Researcher: The target is an acylphosphatase from Gammaproteobacteria: MSDRTVKVVVYGHVQGVGFRYFTMQQADQLGLKGHAINLADGSVEVLASGPRYAVTKLLEWLQQGPRTAQVERIVVDDVPMSLVTERGFRAG

The starting antibody Fv, with each chain numbered sequentially: VH: QVQLQQSGAELARPGASVKLSCKATGYTFTSNEMQWVKQRPGQGMEWIGAINPGKGFTRYTQKFKGKATLTADKSSSTAFMQLRSLASEDSAVYYCAREVLLRGFNSLDYWGQGTTLTVSS VL: QAVVTQESALTTSPGETVTLTCRSSTGAVTSHASANWVQEKPDHLFTGLIGGTTNRVPGVPARFSGSLIGDKAALTITGAQTEDEAIYFCALLTGRYTVFGGGTKLTVL

Structure prediction before any mutation:
Amino acid sequence: MSDRTVKVVVYGHVQGVGFRYFTMQQADQLGLKGHAINLADGSVEVLASGPRYAVTKLLEWLQQGPRTAQVERIVVDDVPMSLVTERGFRAG
Amino acid sequence: QVQLQQSGAELARPGASVKLSCKATGYTFTSNEMQWVKQRPGQGMEWIGAINPGKGFTRYTQKFKGKATLTADKSSSTAFMQLRSLASEDSAVYYCAREVLLRGFNSLDYWGQGTTLTVSS
Amino acid sequence: QAVVTQESALTTSPGETVTLTCRSSTGAVTSHASANWVQEKPDHLFTGLIGGTTNRVPGVPARFSGSLIGDKAALTITGAQTEDEAIYFCALLTGRYTVFGGGTKLTVL
């Protein structure tokens, strides 16, 4: 019904372990737009936009991530949909 | 129904150690971080650190590294904070607080009642 | 580490609207952080009010609302009541740390 757009910063051992790729796979299956990119401090930024239920599912997944990663913590912020310029979900 | 029950008041001598507890009921203990906060009169609130009971990760403010040790016992749903090398400045009220991802927002929603620690010679 | 600044004290009257603010020394309060508001009443009774800048904790009266004013977080009490007399702390929950403001003592006369 309603859309939600979030910026999530994912902390832990999350770079160099396939995290962005697996996040893209999850987001694609959920029909979400946005991106996953590495940040300089070792975290990953996830920008995701779409149906509220799909965003909720992605947030649940991000708290665990793939088996190759160690997600310690996520910090979630609602952001304007205008920040999402992607037509689909991009890793990198 | 969420409740954080902290251990009772402590009286300690300088140089000693103390272990404070925070028992969680009404939710899945391993699904949320537990944060620890120090409050002294006139000094406001100081964040000590946090523990993820499910994953075992801890975070500390630099000031409290080496002073505080955070642990958790999953079987009793209890978080612990050990304070070592006690000094007068450690006299304070200490709180535990639950961090939850509420509707996708990080929130400190429930707090314990506080444990008063008095360090005196 | 960031310094979080709040008004030290504010006075309002029953039925009036009052706004408390929370500023971070490192810039916008929402940059990689969740802004929280916590109420302390007598006998060290702490209650979470707001998380994520705007999200009201379930059970918190609707007169409490959170917002962003420029780079600052704001807590607005619309129609203040005498029981709202308390100390209000802003807390910024970041990836590595939580930072508390000094607290605002709200007096309701």

Modeller: All structures and binding effects here are computed estimates, untested by experiment.

Researcher: Is this binder improved by tyrosine in place of heavy-chain Phe57?

Modeller: It appears not; predicted binding barely changes. Either ring rests against target Glu72, and the added hydroxyl finds no steady partner. Phe57 stays.

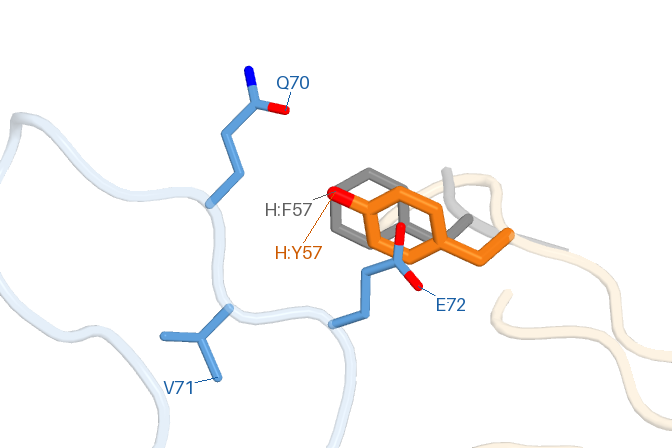
Tyrosine in place of heavy-chain Phe57 near target Gln70, Val71 and Glu72, with the old side chain gray, the new one orange and the target blue. Each close-up shows one of several predicted models, with close polar atoms joined by dashes; the discussion ignores those that don't recur across predictions.

Researcher: Might a variant with leucine in place of heavy-chain Lys55, tyrosine in place of Phe57 and proline in place of Arg59 bind more poorly?

Modeller: Yes, far poorer binding is expected, and no reliable pose emerges. Lys55 hydrogen-bonds to the backbone of target Gln63 and Val71, which a leucine side chain cannot do, and Arg59 lies against target Arg73. The tyrosine is tolerated alone, so suspicion falls on the other two.

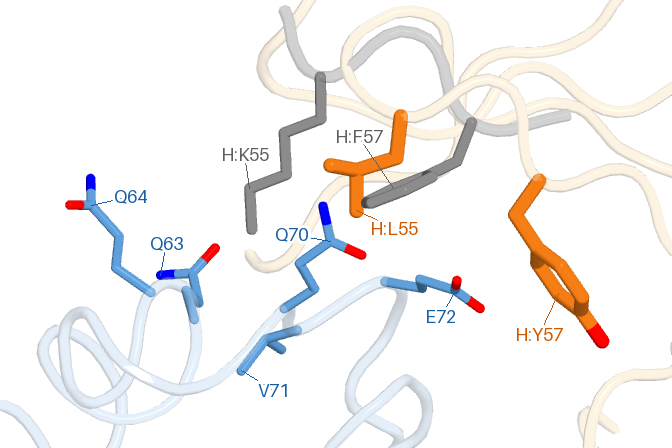
Leucine and tyrosine in place of heavy-chain Lys55 and Phe57, near target Gln63, Val71 and Glu72.

Researcher: Would tyrosine in place of heavy-chain Leu101 compromise the hold on the target?

Modeller: Yes, it likely would. Tyrosine keeps leucine's contacts with target Gln63 and Ile74 and adds Val76, while light-chain Arg96 gains a hydrogen bond to the backbone of target Asp41. Those gains don't explain the decline; perhaps the large ring fits awkwardly.

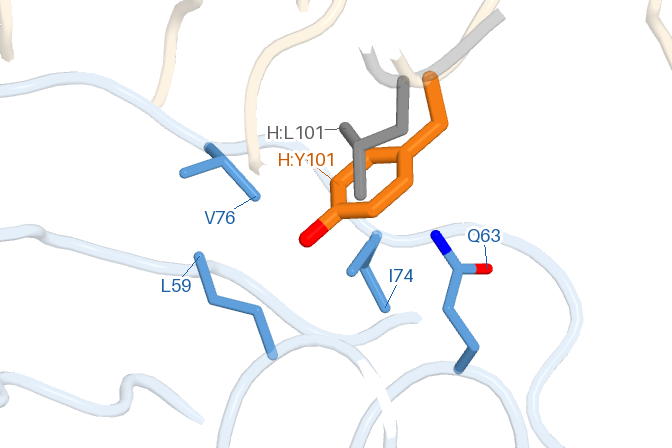
Tyrosine in place of heavy-chain Leu101, near target Leu59, Gln63, Ile74 and Val76.

Researcher: Consider glutamine in place of heavy-chain Leu101. Does it raise, lower or preserve binding?

Modeller: It is predicted to preserve it. Glutamine trades leucine's packing for a hydrogen bond to the backbone of target Ile74. Light-chain Thr53 and Asn55 gain hydrogen bonds to target Asp77 and Asp78 respectively, while heavy-chain Phe105 leaves Asp78. Position 101 seems to accept polarity more readily than bulk. Leucine stays.

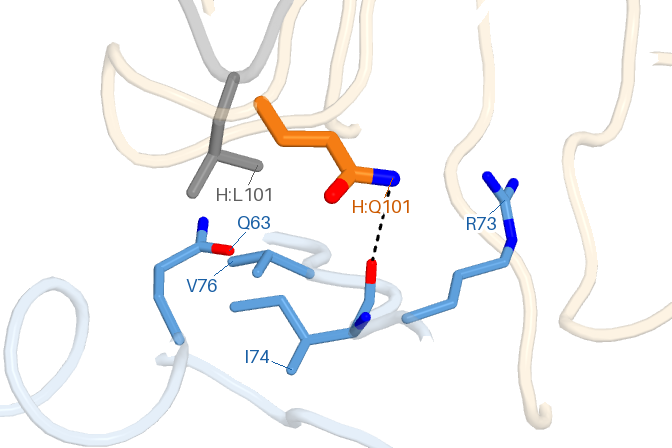
Glutamine in place of heavy-chain Leu101, near target Gln63, Arg73, Ile74 and Val76.

Researcher: Take serine in place of heavy-chain Arg59, with glutamine in place of both light-chain Thr30 and Leu93. Is the effect on affinity positive, negative or null?

Modeller: Strongly negative, by prediction. Serine loses the contact with target Arg73, as does the backbone of light-chain Thr94. Both glutamines only graze the target, like the residues they replace. New light-chain contacts with target Tyr11 and Asp78 evidently don't compensate, though no single replacement can be blamed.

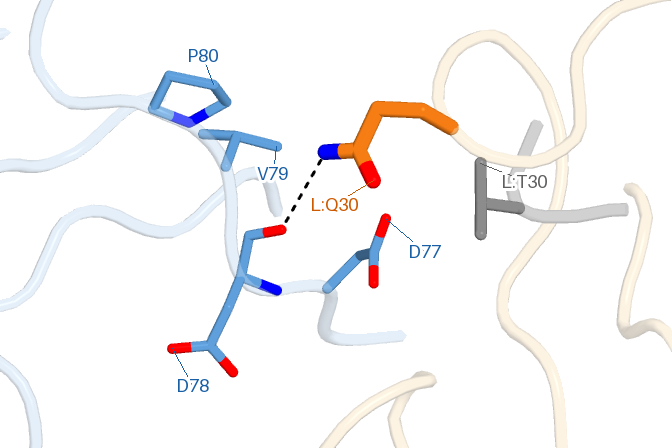
Glutamine in place of light-chain Thr30, near target Asp77, Asp78, Val79 and Pro80.

Researcher: I only have budget for variants that improve binding. Does leucine in place of heavy-chain Phe105 qualify?

Modeller: It qualifies; predicted binding goes up. Phenylalanine lies against target Arg4 and Asp78, whereas leucine settles on Val76 and Asp77, and light-chain Arg96 now meets target Tyr11. The smaller, branched side chain may fit this strand better, with valine offering a nonpolar partner. This becomes the parent sequence.

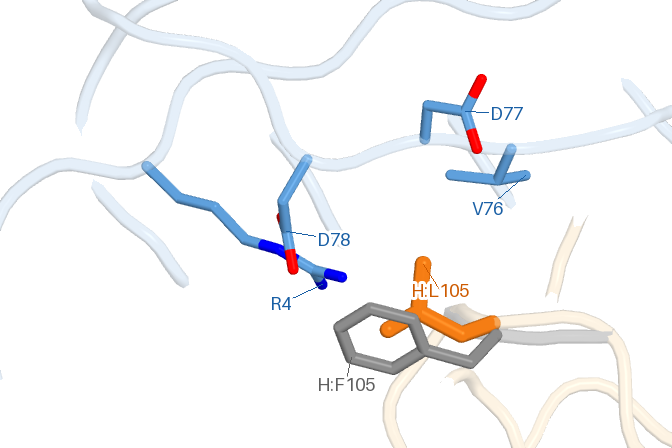
Leucine in place of heavy-chain Phe105, near target Arg4, Val76, Asp77 and Asp78.

Researcher: Is the binder improved by tryptophan in place of heavy-chain Lys55, histidine in place of Phe57 and leucine in place of Asn106?

Modeller: It appears not; predicted binding worsens sharply, with no dependable pose. In the parent sequence, Lys55 hydrogen-bonds to the backbone of target Val71, Phe57 touches Glu72, and Asn106 hydrogen-bonds to the backbone of Ile74 and Val76. Losing the amine and amide plausibly removes anchors, but their effects can't be separated.

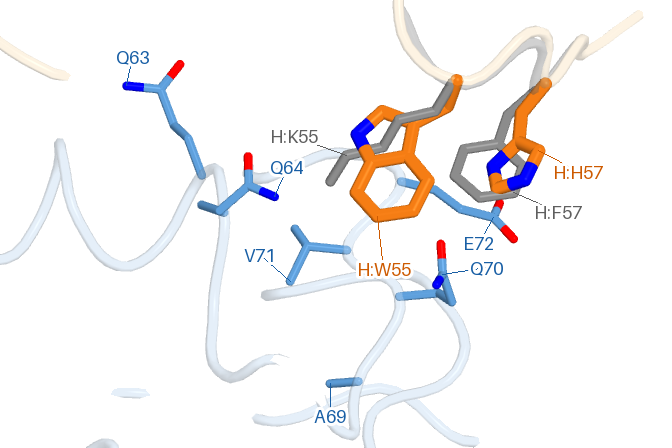
Tryptophan and histidine in place of heavy-chain Lys55 and Phe57, laid onto the parent pose near target Gln63, Val71 and Glu72.

Researcher: Might methionine in place of light-chain Gly95 be expected to weaken binding?

Modeller: Yes, weaker binding is expected. Methionine keeps glycine's backbone hydrogen bond to target Arg73 and adds packing on Val9, Tyr11 and Ser43, so the contacts give no clear reason. The loop may need glycine's freedom to bend. Gly95 stays.

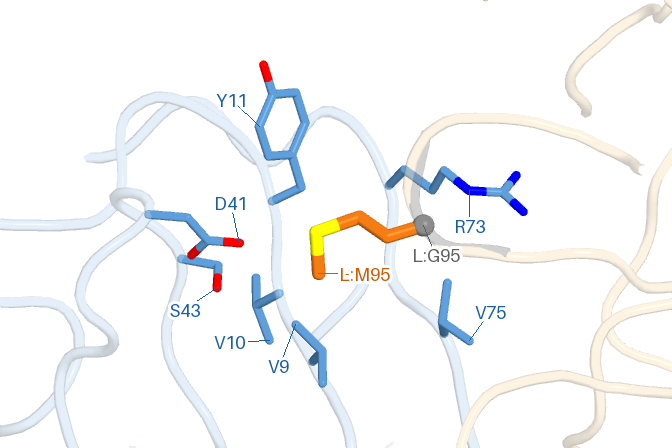
Methionine in place of light-chain Gly95, near target Val9, Tyr11, Ser43 and Arg73.

Researcher: Would isoleucine in place of heavy-chain Arg59 loosen the hold on the target?

Modeller: Very likely, and severely; the model finds no convincing pose. Arg59 beside target Arg73 looks like a charge clash, but the two also pack together. Arginines can stack their flat ends when nearby acids offset the charge, and heavy-chain Glu33 and Glu99 both form salt bridges with target Arg73. Isoleucine presumably cannot reproduce that arrangement.

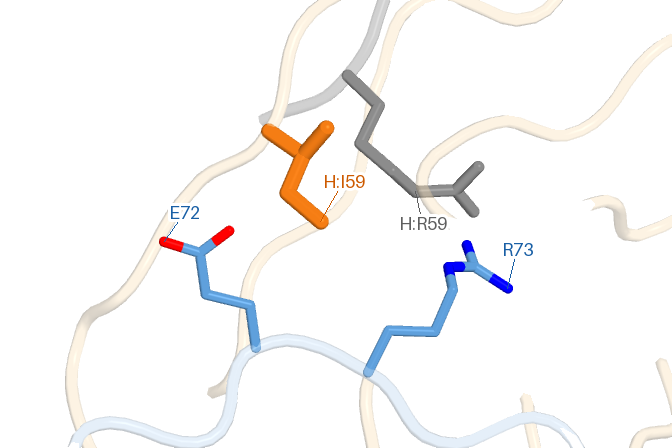
Isoleucine in place of heavy-chain Arg59, near target Glu72 and Arg73.

Researcher: Consider alanine in place of light-chain Val57. Does it raise, lower or preserve binding?

Modeller: It raises it, in the prediction. Neither residue in this CDR-L2 position contacts the target steadily, although light-chain His32 regains its packing on target Val9. Any benefit is presumably indirect, perhaps through how the loops sit. Ala57 joins heavy-chain Leu105 in the parent sequence.

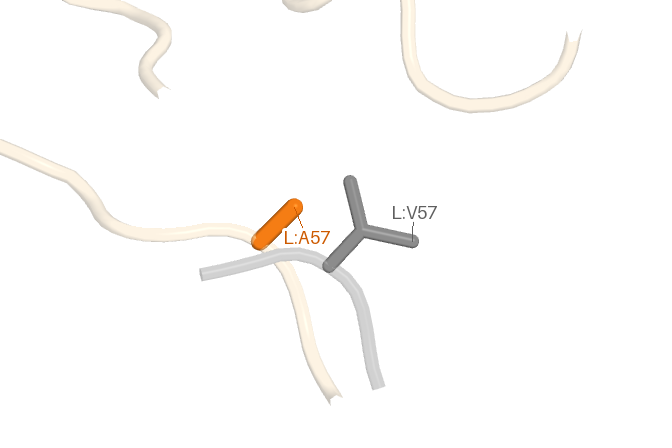
Alanine in place of light-chain Val57, with no target residue close enough to draw.

Researcher: Is the effect of serine in place of light-chain Thr94 positive, negative or null?

Modeller: About null, as modelled. Both residues hydrogen-bond to target Arg73 through their own backbone, so threonine's extra methyl seems to matter little. Thr94 stays.

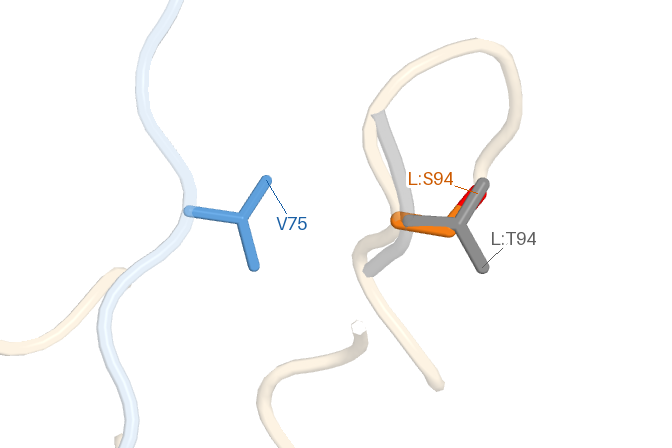
Serine in place of light-chain Thr94, near target Val75.

Researcher: My budget covers only improvements. Does aspartate in place of heavy-chain Ser31 qualify?

Modeller: It doesn't; predicted binding is flat. Neither side chain makes lasting contact from this CDR-H1 position, so the new charge has no evident partner. The parent sequence is unchanged.

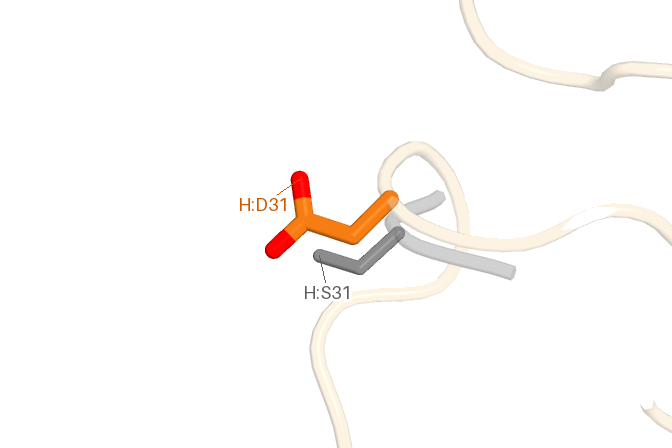
Aspartate in place of heavy-chain Ser31, with no target residue close enough to draw.

Researcher: Is the binder improved by asparagine in place of heavy-chain Glu33?

Modeller: It appears not; predicted binding falls steeply. The salt bridge to target Arg73 gives way to a hydrogen bond with the backbone of Glu72, and the binder shifts. Heavy-chain Arg59 leaves target Arg73, and heavy-chain Lys55 swaps the backbone of target Gln63 and Val71 for that of Gln64 and Pro66. The glutamate's charge and reach seem to hold the binder in register.

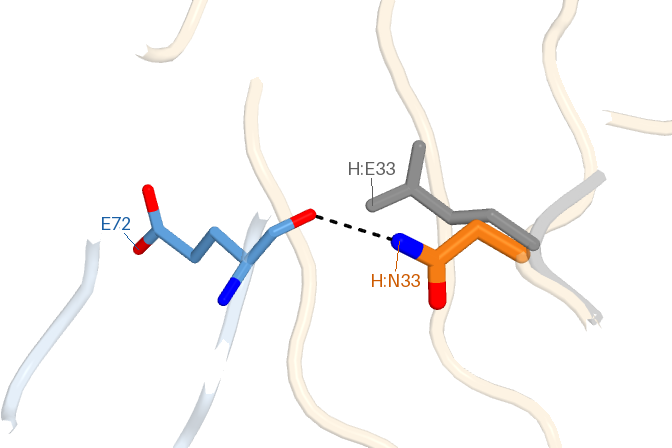
Asparagine in place of heavy-chain Glu33 near target Glu72, with the old binder laid onto the new pose.

Researcher: Might binding be poorer with tyrosine in place of heavy-chain Arg59, glutamine in place of light-chain Thr94 and isoleucine in place of light-chain Arg96?

Modeller: Yes, much poorer binding is expected. Tyrosine packs on and hydrogen-bonds to target Arg73, and isoleucine keeps the Tyr11 contact while also engaging Arg73. But the pose moves, light-chain positions 94 and 95 lose their backbone bonds to that arginine, and light-chain His32 leaves target Val9. The cause isn't isolated, though every variant so far lacking heavy-chain Arg59 fares badly.

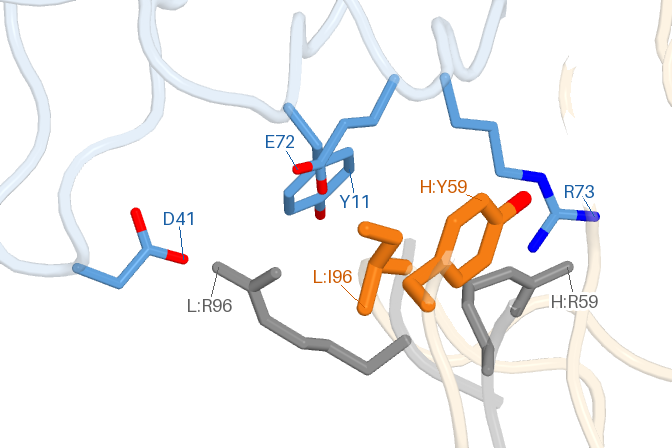
Isoleucine in place of light-chain Arg96 and tyrosine in place of heavy-chain Arg59, near target Tyr11, Asp41, Glu72 and Arg73.

Researcher: Would tryptophan in place of heavy-chain Asn106, lysine in place of light-chain Thr30 and alanine in place of light-chain Ser34 compromise the hold?

Modeller: Yes, probably by a wide margin. Tryptophan rests on target Ile74 but loses asparagine's hydrogen bonds to the backbone of Ile74 and Val76, and the two light-chain positions give up faint contacts. The binder shifts, pulling heavy-chain Leu101 off target Ile74 and heavy-chain Leu105 off target Val76. Light-chain Arg96 gains a salt bridge to target Glu72, apparently too little to compensate. Losing the amide is a plausible cause, but unproven.

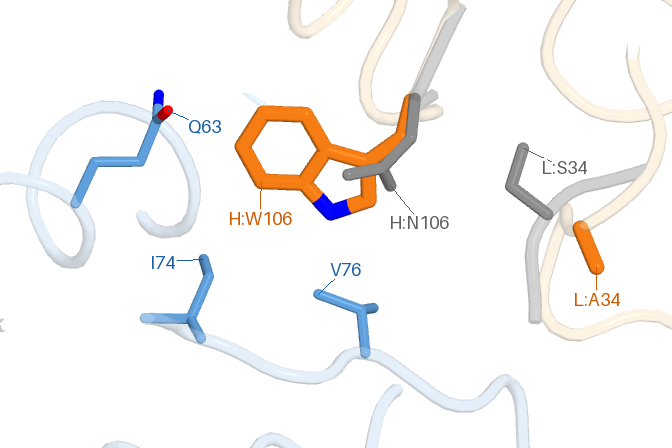
Tryptophan in place of heavy-chain Asn106 and alanine in place of light-chain Ser34, near target Gln63, Ile74 and Val76, with the old binder laid onto the new pose.

Researcher: Consider asparagine in place of heavy-chain Arg103. Does it raise, lower or preserve binding?

Modeller: It should preserve it. The hydrogen bond to target Arg4 comes from the binder's backbone and survives, suggesting the long, charged side chain contributes little. Arg103 stays.

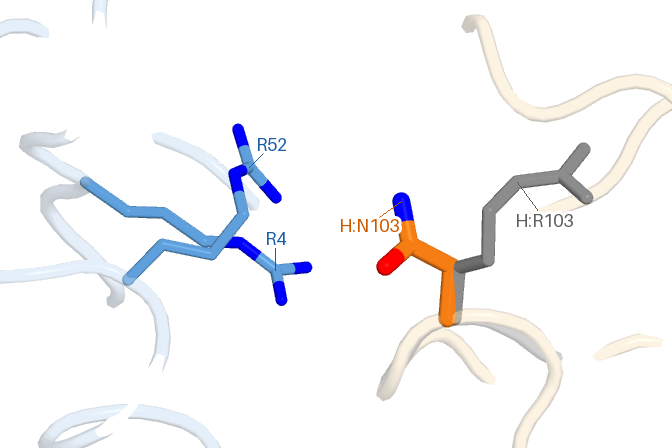
Asparagine in place of heavy-chain Arg103, near target Arg4 and Arg52.

Researcher: Is the effect of tryptophan in place of heavy-chain Glu99 positive, negative or null?

Modeller: Heavily negative in the model, which yields no trustworthy pose. A bulky, neutral ring cannot supply glutamate's salt bridge to target Arg73, and may crowd the site too. Glu99 stays.

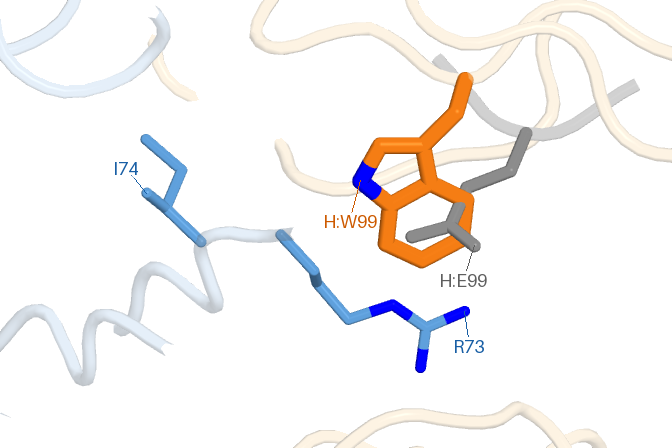
Tryptophan in place of heavy-chain Glu99, near target Arg73 and Ile74.

Researcher: I can only fund gains in binding. Does a variant with serine in place of heavy-chain Phe29, aspartate in place of Ser31 and isoleucine in place of Leu108 qualify?

Modeller: It qualifies; predicted binding rises. Asp31 now packs on target Gln63 and hydrogen-bonds to Gln64, although light-chain Gly95 loses its bond to target Arg73. Positions 29 and 108 make no steady target contact before or after. Since aspartate alone changes little, its companions may help position the loop, but the credit belongs to the set. All three are kept.

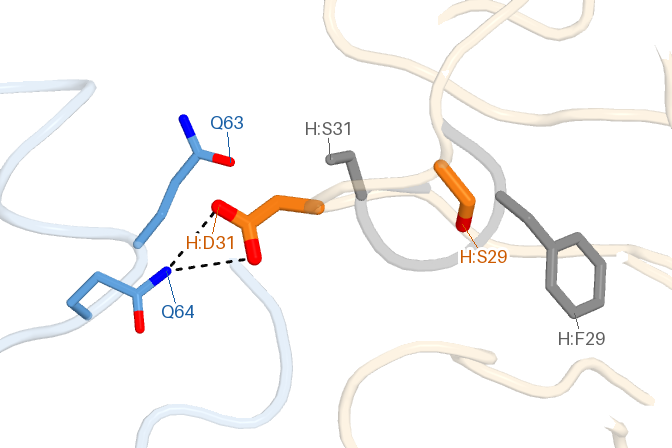
Aspartate and serine in place of heavy-chain Ser31 and Phe29, near target Gln63 and Gln64.

Researcher: Which design is best overall?

Modeller: That one, combining heavy-chain Ser29, Asp31, Leu105 and Ile108 with light-chain Ala57. It is predicted to bind far better than the starting antibody, with a confidently modelled interface: VH: QVQLQQSGAELARPGASVKLSCKATGYTSTDNEMQWVKQRPGQGMEWIGAINPGKGFTRYTQKFKGKATLTADKSSSTAFMQLRSLASEDSAVYYCAREVLLRGLNSIDYWGQGTTLTVSS VL: QAVVTQESALTTSPGETVTLTCRSSTGAVTSHASANWVQEKPDHLFTGLIGGTTNRAPGVPARFSGSLIGDKAALTITGAQTEDEAIYFCALLTGRYTVFGGGTKLTVL

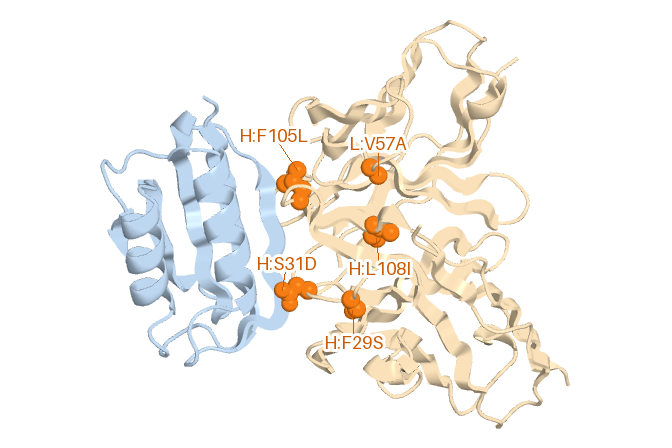
The final complex, with the target pale blue, the binder pale orange and side chains that differ from the start shown as orange spheres.

Researcher: What does this target want from a binder?

Modeller: The predictions favor surrounding target Arg73 with two acids, heavy-chain Glu33 and Glu99, with heavy-chain Arg59 packed alongside and the backbone of light-chain residue 94 bonded to it. They also appear to favor polar side chains that reach the target's backbone, heavy-chain Lys55 and Asn106, though these are replaced only in combinations.

Around that core, the heavy chain does well with leucine at 105 against target Val76, leucine or glutamine at 101, and phenylalanine or tyrosine at 57. Its Asp31 reaches the target helix at Gln63 and Gln64 when accompanied by Ser29 and Ile108. The light chain does well with glycine at 95 and, for unclear reasons, alanine at 57.

The predictions argue against removing either acid, replacing heavy-chain Arg59 just because it faces a like charge, or adding bulk at heavy-chain 101 or light-chain 95, where extra contacts come with weaker modelled binding.